Student: The target is a DUF6894 domain-containing protein from Mesorhizobium: MPLFYFDIHDDNLRSMDTVGTEYVGVREAQADAIRMLVAIAQDEWHEGFGKKLAVQICDETRRPVMEAKINCAITTLAG

The starting nanobody, numbered sequentially along its chain, is: QLQLVESGGGLVQAGGSLRLSCTASGRPSVMGWFRQGPGKEREFVASIRWSGGSTYYADSVKGRFTISRDNAKNTLYLQMNSLKSEDTAVYYCAKGSARGWFNGRFGADDYDVWGKGTRVTVSS

Computed backbone of the complex, before any changes:
Amino acid sequence: MPLFYFDIHDDNLRSMDTVGTEYVGVREAQADAIRMLVAIAQDEWHEGFGKKLAVQICDETRRPVMEAKINCAITTLAG
Amino acid sequence: QLQLVESGGGLVQAGGSLRLSCTASGRPSVMGWFRQGPGKEREFVASIRWSGGSTYYADSVKGRFTISRDNAKNTLYLQMNSLKSEDTAVYYCAKGSARGWFNGRFGADDYDVWGKGTRVTVSS
Repeated sequence: MPLFYFDIHDDNLRSMDTVGTEYVGVREAQADAIRMLVAIAQDEWHEGFGKKLAVQICDETRRPVMEAKINCAITTLAG
Repeated sequence: QLQLVESGGGLVQAGGSLRLSCTASGRPSVMGWFRQGPGKEREFVASIRWSGGSTYYADSVKGRFTISRDNAKNTLYLQMNSLKSEDTAVYYCAKGSARGWFNGRFGADDYDVWGKGTRVTVSS
């Protein structure tokens, strides 16, 4: 079963996955990356106006192979 | 807001077993158990990562305690076997920060929502 690592990035911080997780396939790892982003956004969205987060999905050699992103922003539409 | 409610504490003789439960009002990403003995600081007992189910244990409880969860019921469990008098404490359920998803984090500072605790007393 393929092993993936998830590294979290935002403007200020990088969080490295030191454990890794085995998945049936890449689709399951992608689904978890999305769940991770949603969970972080839910925890932190009350702290600011915008939320930009990325999860890099890394293979068993720790190389990034995919990236999931979330970007939540409020823009004032002025006349 | 996420709320955590523990149950299952009580009085038990040394060598006995108890199972603690923690019901969450939502679906947290990392959960753990901590305990606080008389006159001591709160200490890590066990944690479980929501995805993948990786578990982590303090050395003092390895082989005796088992953390598990039922995602359908939003419930975390701690099965405590071979209990010793030093296991006497108030046991707290806690939700870890979502950023700690992959680490199964161990320090109390990595946990941001806490239950009220359930008391376990182990008599000799």

All structures and binding effects here are predicted by a model, not measured in a laboratory.

What does R99Y+F102Y do in the binder?

Tutor: Computed binding goes down sharply. R99 forms salt bridges with target D10 and E44, while F102 lies against target I8 and D17. Tyrosine cannot replace arginine's charge, a possible cause, but the mutant has no reliable pose to inspect.

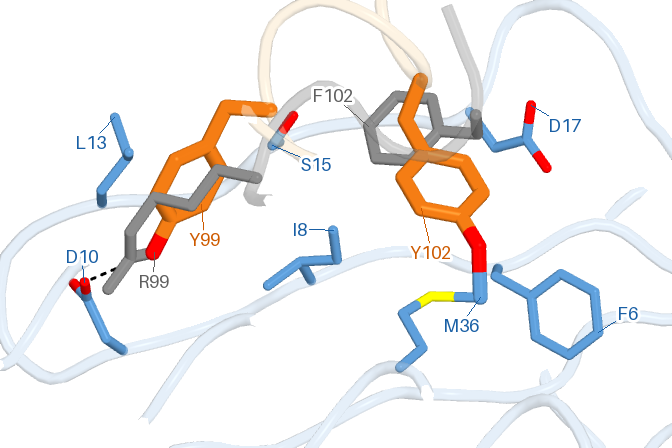
R99Y+F102Y is shown with old side chains gray, new ones orange, and target residues, including I8, D10 and D17, blue. The close-ups each come from a single predicted structure, whose polar contacts are dashed; the description keeps to bonds found in a majority of the models.

Student: What about S29G+A98T+F102Y?

Tutor: It ranks lower than the start. A98 nestles against target A39 and I40, with a backbone hydrogen bond to D43. Threonine may crowd that helix, though the new placement is uncertain and no mutation is isolated.

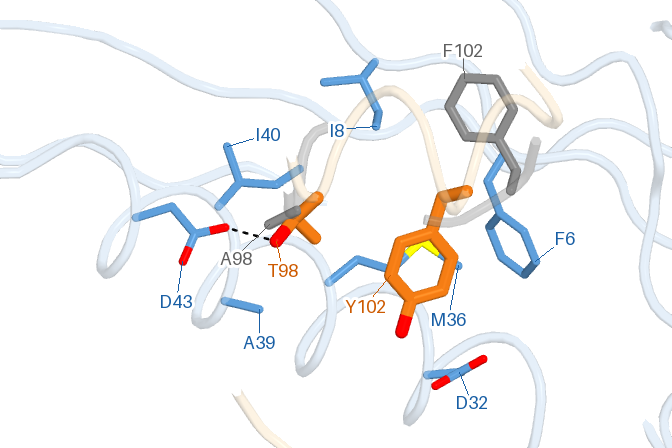
F102Y+A98T appears near target M36, A39, I40 and D43.

Student: And R49F+N103L+G104K?

Tutor: Computed binding goes up, making this the best design so far. The pose shifts. Position 49 trades a hydrogen bond to target T21 for packing against D32, R35 and A39. Position 103 exchanges one to target T18 for contact with I8 and S15. Where glycine had no lasting contact, K104 pairs with target D17, touches V19 and hydrogen-bonds to T21. Added nonpolar packing and a matched charge plausibly share the credit.

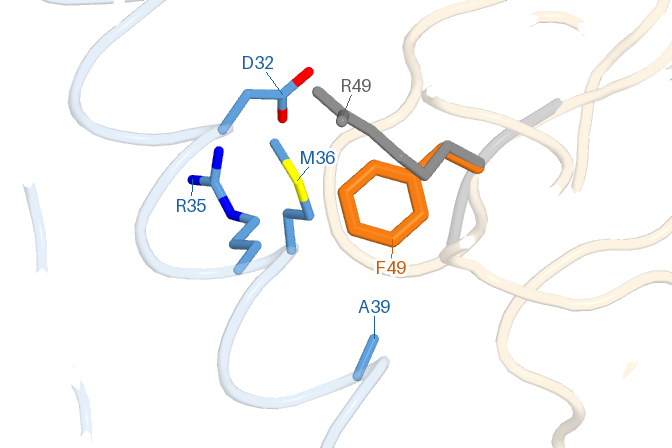
R49F is drawn beside target D32, R35 and A39, with the old binder overlaid on the new pose.

Student: With those carried forward, how does R99Y+F102Y fare?

Tutor: It ranks far lower, with no dependable pose. Here F102 rests on target M36, and R99 still pairs with target D10 and E44. Lost charge or a hydroxyl in nonpolar surroundings could be responsible.

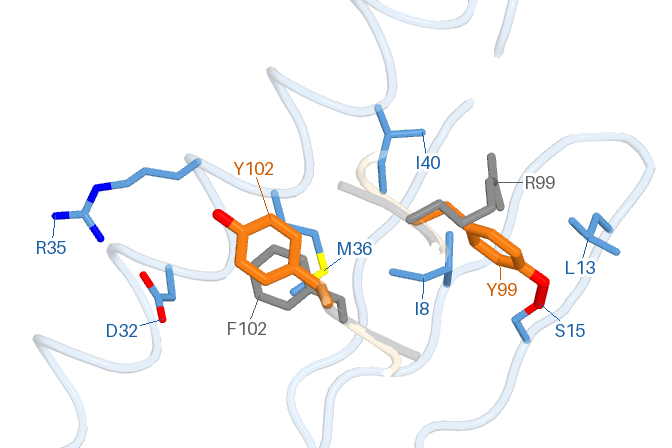
R99Y+F102Y appears near target I8, M36 and I40.

Student: What happens with R99H+F102L?

Tutor: It is expected to hurt. L102 reaches beyond target M36 to F6, I8 and V55, but H99 replaces arginine's salt bridges with hydrogen bonds to target S15 and E44. Binder K104 also loses its salt bridge. Mostly uncharged histidine seems a poor substitute for arginine.

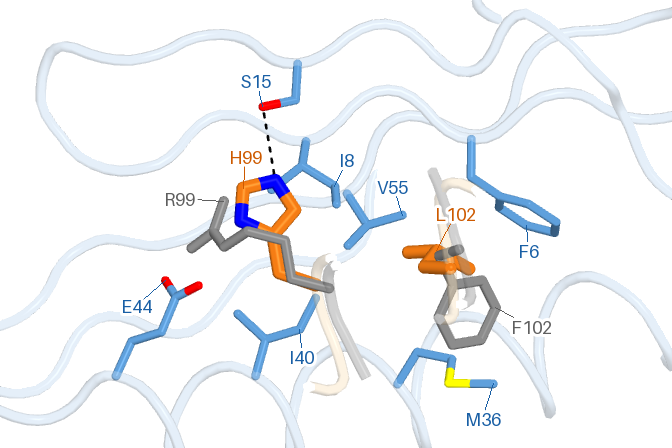
R99H+F102L is shown among target F6, I8, S15 and E44.

Student: And A98P+R99Y?

Tutor: Computed binding goes down steeply, leaving the placement unresolved. Proline lacks a backbone NH and could disrupt A98's hydrogen bond to target D43, while tyrosine removes the charge facing target D10 and E44.

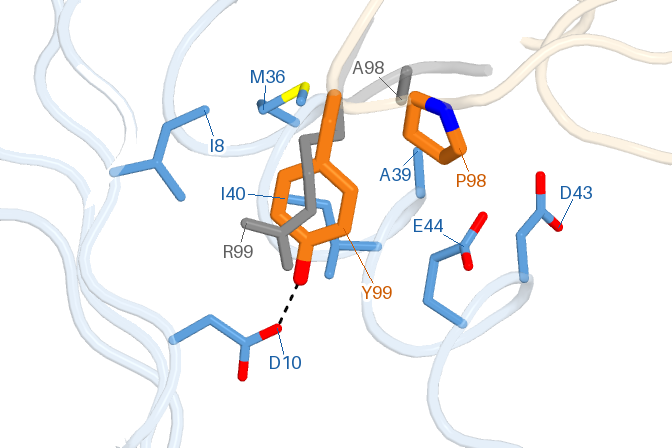
A98P+R99Y appears beside target D10, D43 and E44.

Student: How about S29T+S51T+R99G?

Tutor: It is predicted to be strongly deleterious. S29 hydrogen-bonds to target D43, and S51 only grazes target R35. No trustworthy pose emerges, but losing R99's salt bridges and its packing on target I8 and I40 is the likeliest cause.

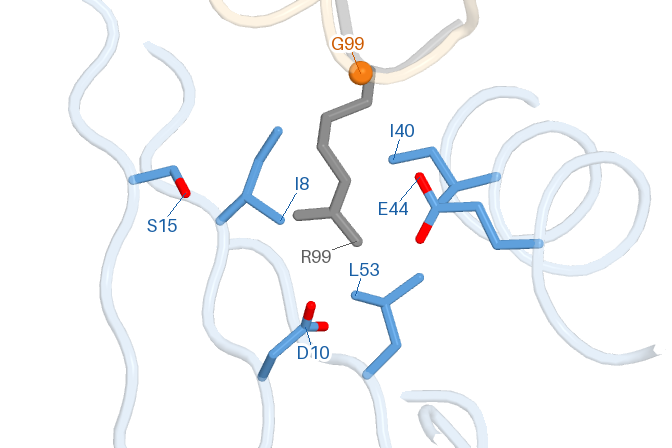
R99G is overlaid on the earlier pose near target D10, I40 and E44.

Student: What does A98K+R99H give?

Tutor: A design that ranks far lower and cannot be placed with confidence. Lysine may be too large for alanine's spot against target A39 and I40, and its charge apparently does not make up for losing R99.

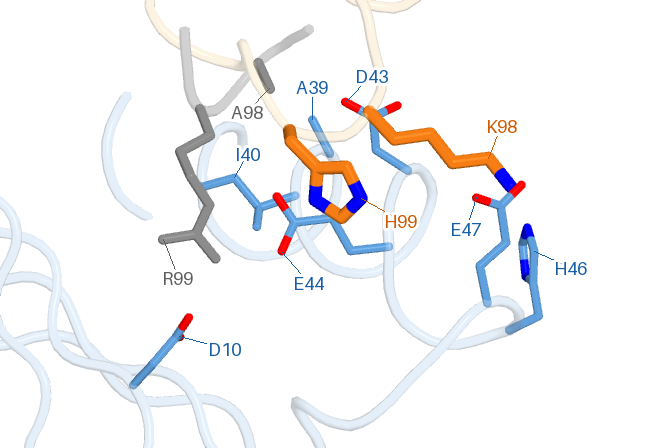
A98K+R99H is overlaid on the earlier pose near target A39, I40 and E44.

Student: And S29T+S97E?

Tutor: It is predicted to be neutral and is not kept. T29 retains the hydrogen bond to target D43 and adds packing on A39 and Q42. Position 97, formerly just brushing target D43, now puts a negative charge near E44. These effects may cancel. Binder K95 gains a salt bridge as K104 loses one.

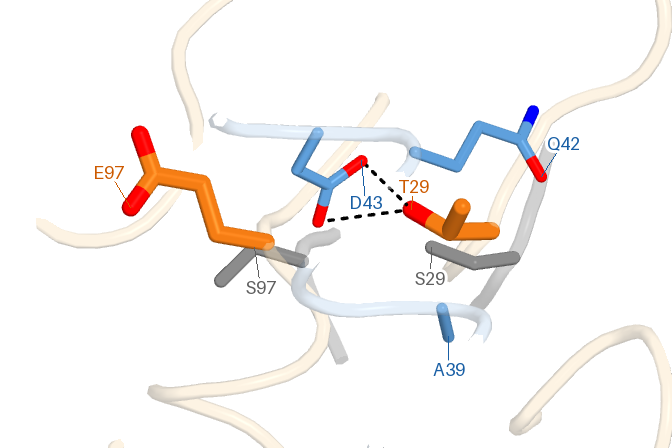
S29T+S97E appears with target A39, Q42 and D43.

Student: What about F49R+R99Y+K104G?

Tutor: Computed binding goes down heavily, and no clear pose remains. This removes F49's ring from the target helix and the charges that pair with target D10, E44 and D17. Their separate costs are unknown.

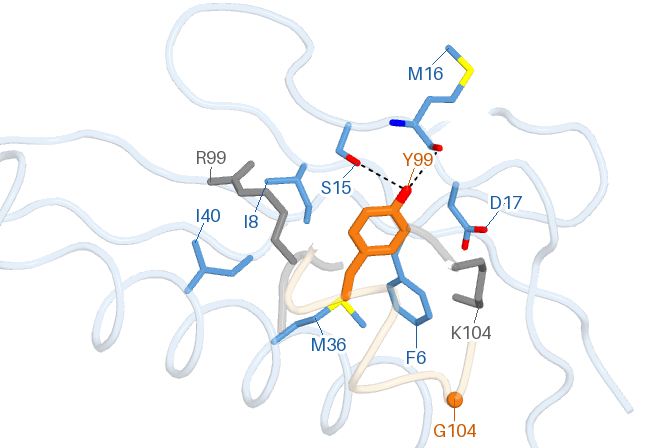
R99Y+K104G is shown near target I8, D17 and I40.

Student: How does S54H+F102V do?

Tutor: It ranks higher and becomes the best design so far. S54 hardly reached target D32, whereas H54 hydrogen-bonds to it and to the E22 backbone, and lies against T21 and Y23. F102 touched target M36, while V102 also meets F6 and I8. The smaller, branched side chain may fit this hydrophobic patch more snugly.

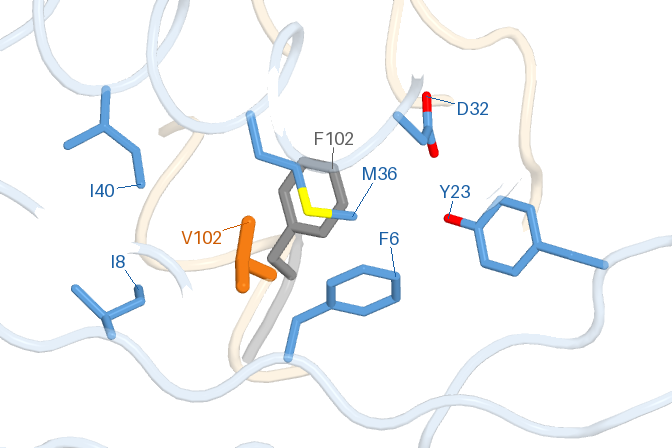
F102V appears among target F6, I8 and M36.

Student: From there, what does P28T+H54S do?

Tutor: Computed binding is about level, so the best design so far stands. Neither residue at 28 makes steady contact. S54 keeps a hydrogen bond to target D32 but gives up histidine's other contacts. That suggests F102V supplied much of the preceding gain, although P28T clouds the comparison.

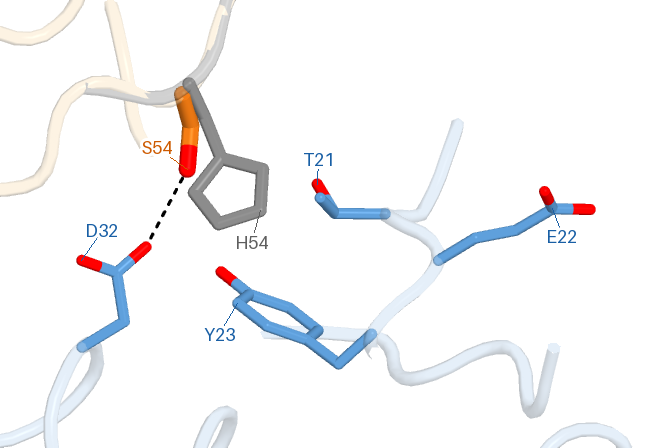
H54S is drawn beside target T21, E22, Y23 and D32.

Student: And P28T+F106L?

Tutor: It is predicted to be deleterious. Neither position steadily touches the target before or after, so direct contacts do not explain it. Binder F49 loses target D32 and M36, and V102 loses target F6, hinting that F106 may support the binding loop.

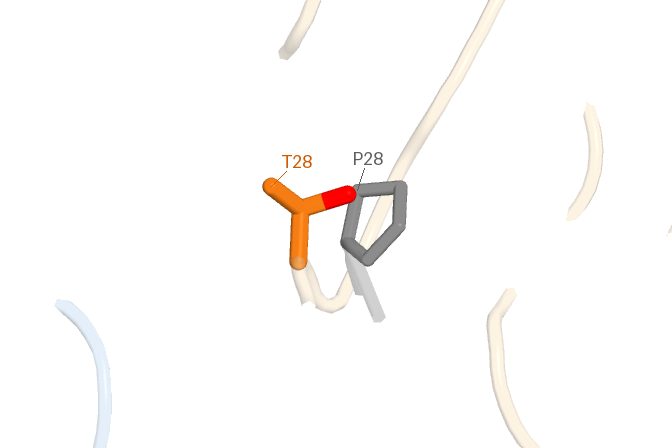
P28T is shown with no target residue close enough to draw.

Student: What about F49R+W101Y+V102F?

Tutor: It ranks far lower. R49 replaces helix packing with a positive charge near target R35, probably a repulsion. Y101 loses tryptophan's faint contacts, and F102 keeps target M36 but not F6 or I8. Binder H54 loses contacts too, so the blame cannot be divided.

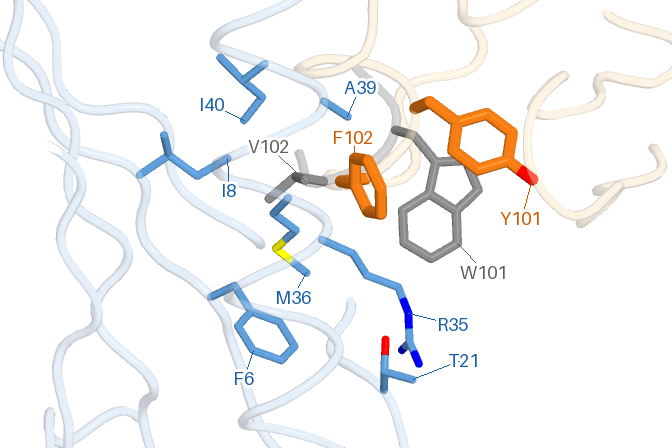
W101Y+V102F appears near target F6, I8, T21 and M36.

Student: How about S29E+G52A+Y56A?

Tutor: It ranks about the same and is not adopted. E29 swaps a hydrogen bond to target D43 for contact with A39, A52 settles against target R35, and A56 loses tyrosine's contact with target V19. Binder K95 gains a salt bridge to target D43, perhaps offsetting the losses.

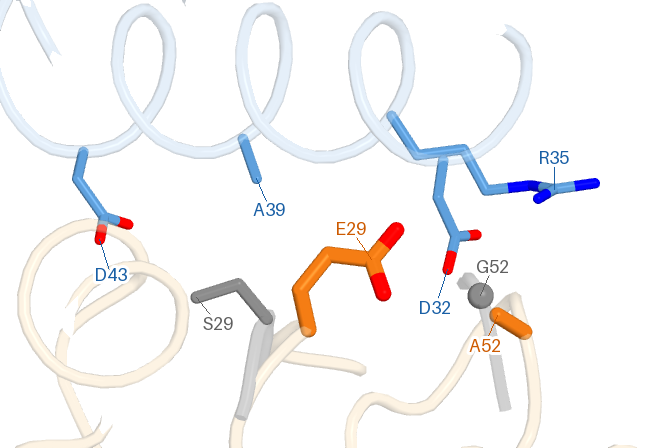
S29E+G52A is shown beside target R35, A39 and D43.

Student: And G52D+K104G?

Tutor: It is expected to hurt badly. D52 gains a salt bridge to target R35, which glycine only skimmed. However, G104 gives up lysine's bonds to target D17 and T21, and binder F49 loses some packing. The new charge pair apparently cannot cover those losses.

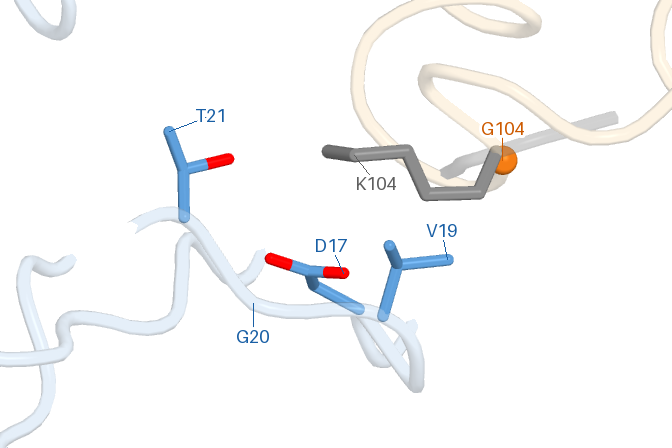
K104G appears beside target D17, V19 and T21.

Student: What does F49Y+S51A+G52D do?

Tutor: Computed binding goes down sharply. Y49 keeps target R35 and A39 but loses D32 and M36, while position 51 stays marginal. D52 again pairs with target R35, and binder H54 moves from target T21 toward R35. Either the added hydroxyl or the aspartate may disturb the fit along this helix.

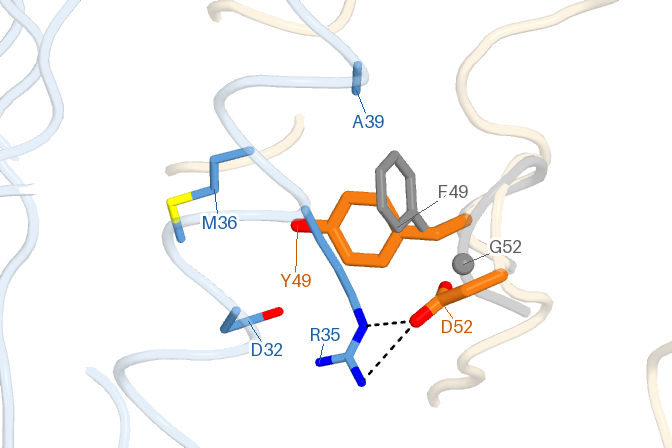
F49Y+G52D is drawn near target D32, R35 and M36, with the old binder overlaid on the new pose.

Student: And G52K+R99P?

Tutor: It is predicted to be highly deleterious, with no settled pose. Proline removes the salt bridges to target D10 and E44 and constrains the loop. Lysine, replacing a glycine near target R35, may add repulsion.

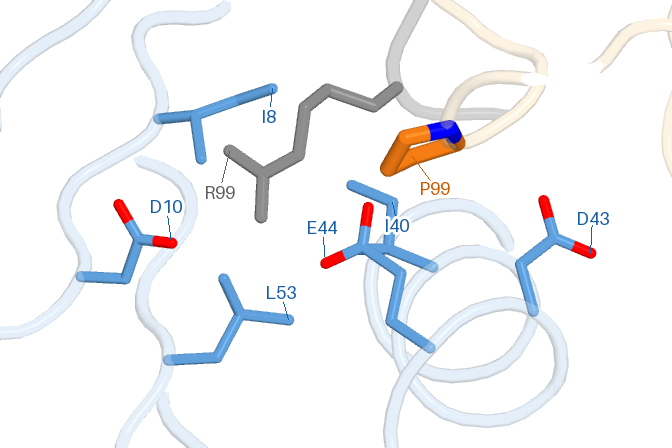
R99P is overlaid on the earlier pose near target D10, I40 and E44.

Student: What about S51Q+A98F+K104W?

Tutor: It ranks far lower and adopts a different pose. F98 meets target I8, S15 and I40, abandoning alanine's contacts with A39 and D43. W104 loses lysine's hold on the target loop, and position 51 remains peripheral. The bulky rings may not fit the earlier arrangement.

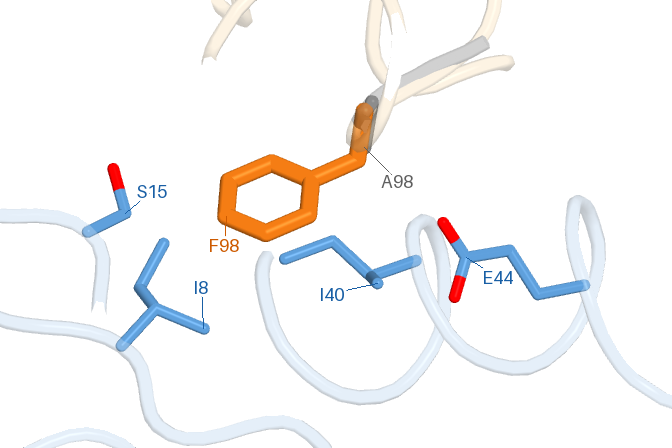
A98F is drawn near target I8, S15 and I40, with the old binder overlaid on the new pose.

Student: Which design is best overall?

Tutor: The one carrying R49F+S54H+F102V+N103L+G104K. It ranks far higher than the start, with a confidently predicted interface: QLQLVESGGGLVQAGGSLRLSCTASGRPSVMGWFRQGPGKEREFVASIFWSGGHTYYADSVKGRFTISRDNAKNTLYLQMNSLKSEDTAVYYCAKGSARGWVLKRFGADDYDVWGKGTRVTVSS

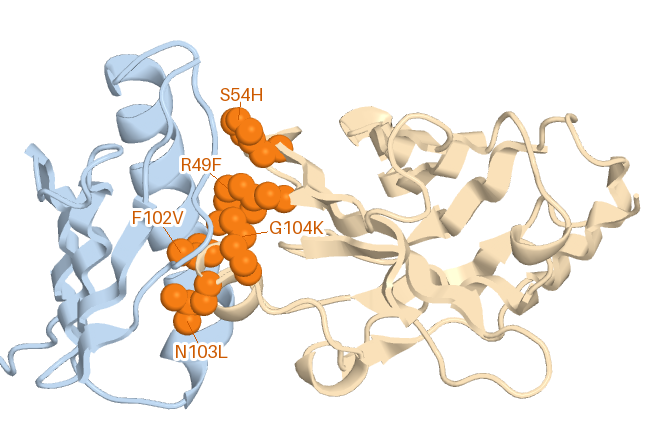
The final complex shows the target pale blue, the binder pale orange, and side chains that differ from the start as orange spheres.

Student: What does this target want from a binder?

Tutor: The predictions favor hydrophobic packing flanked by well-placed positive charges. Binder F49 lies along the target helix from D32 to A39, a compact V102 meets target F6, I8 and M36, and L103 covers target I8, S15 and M16. A small A98 fits against target A39 and I40. R99 pairs with target D10 and E44, and K104 holds the target loop at D17, V19 and T21. Binder positions 29, 54 and 56 appear more forgiving.

The predictions argue most consistently against replacing R99, although it is always changed alongside other residues. With the same caveat, they disfavor larger residues or proline at binder position 98, arginine or tyrosine at 49, aromatic rings at 102, aspartate at 52, and the loss of K104 or F106.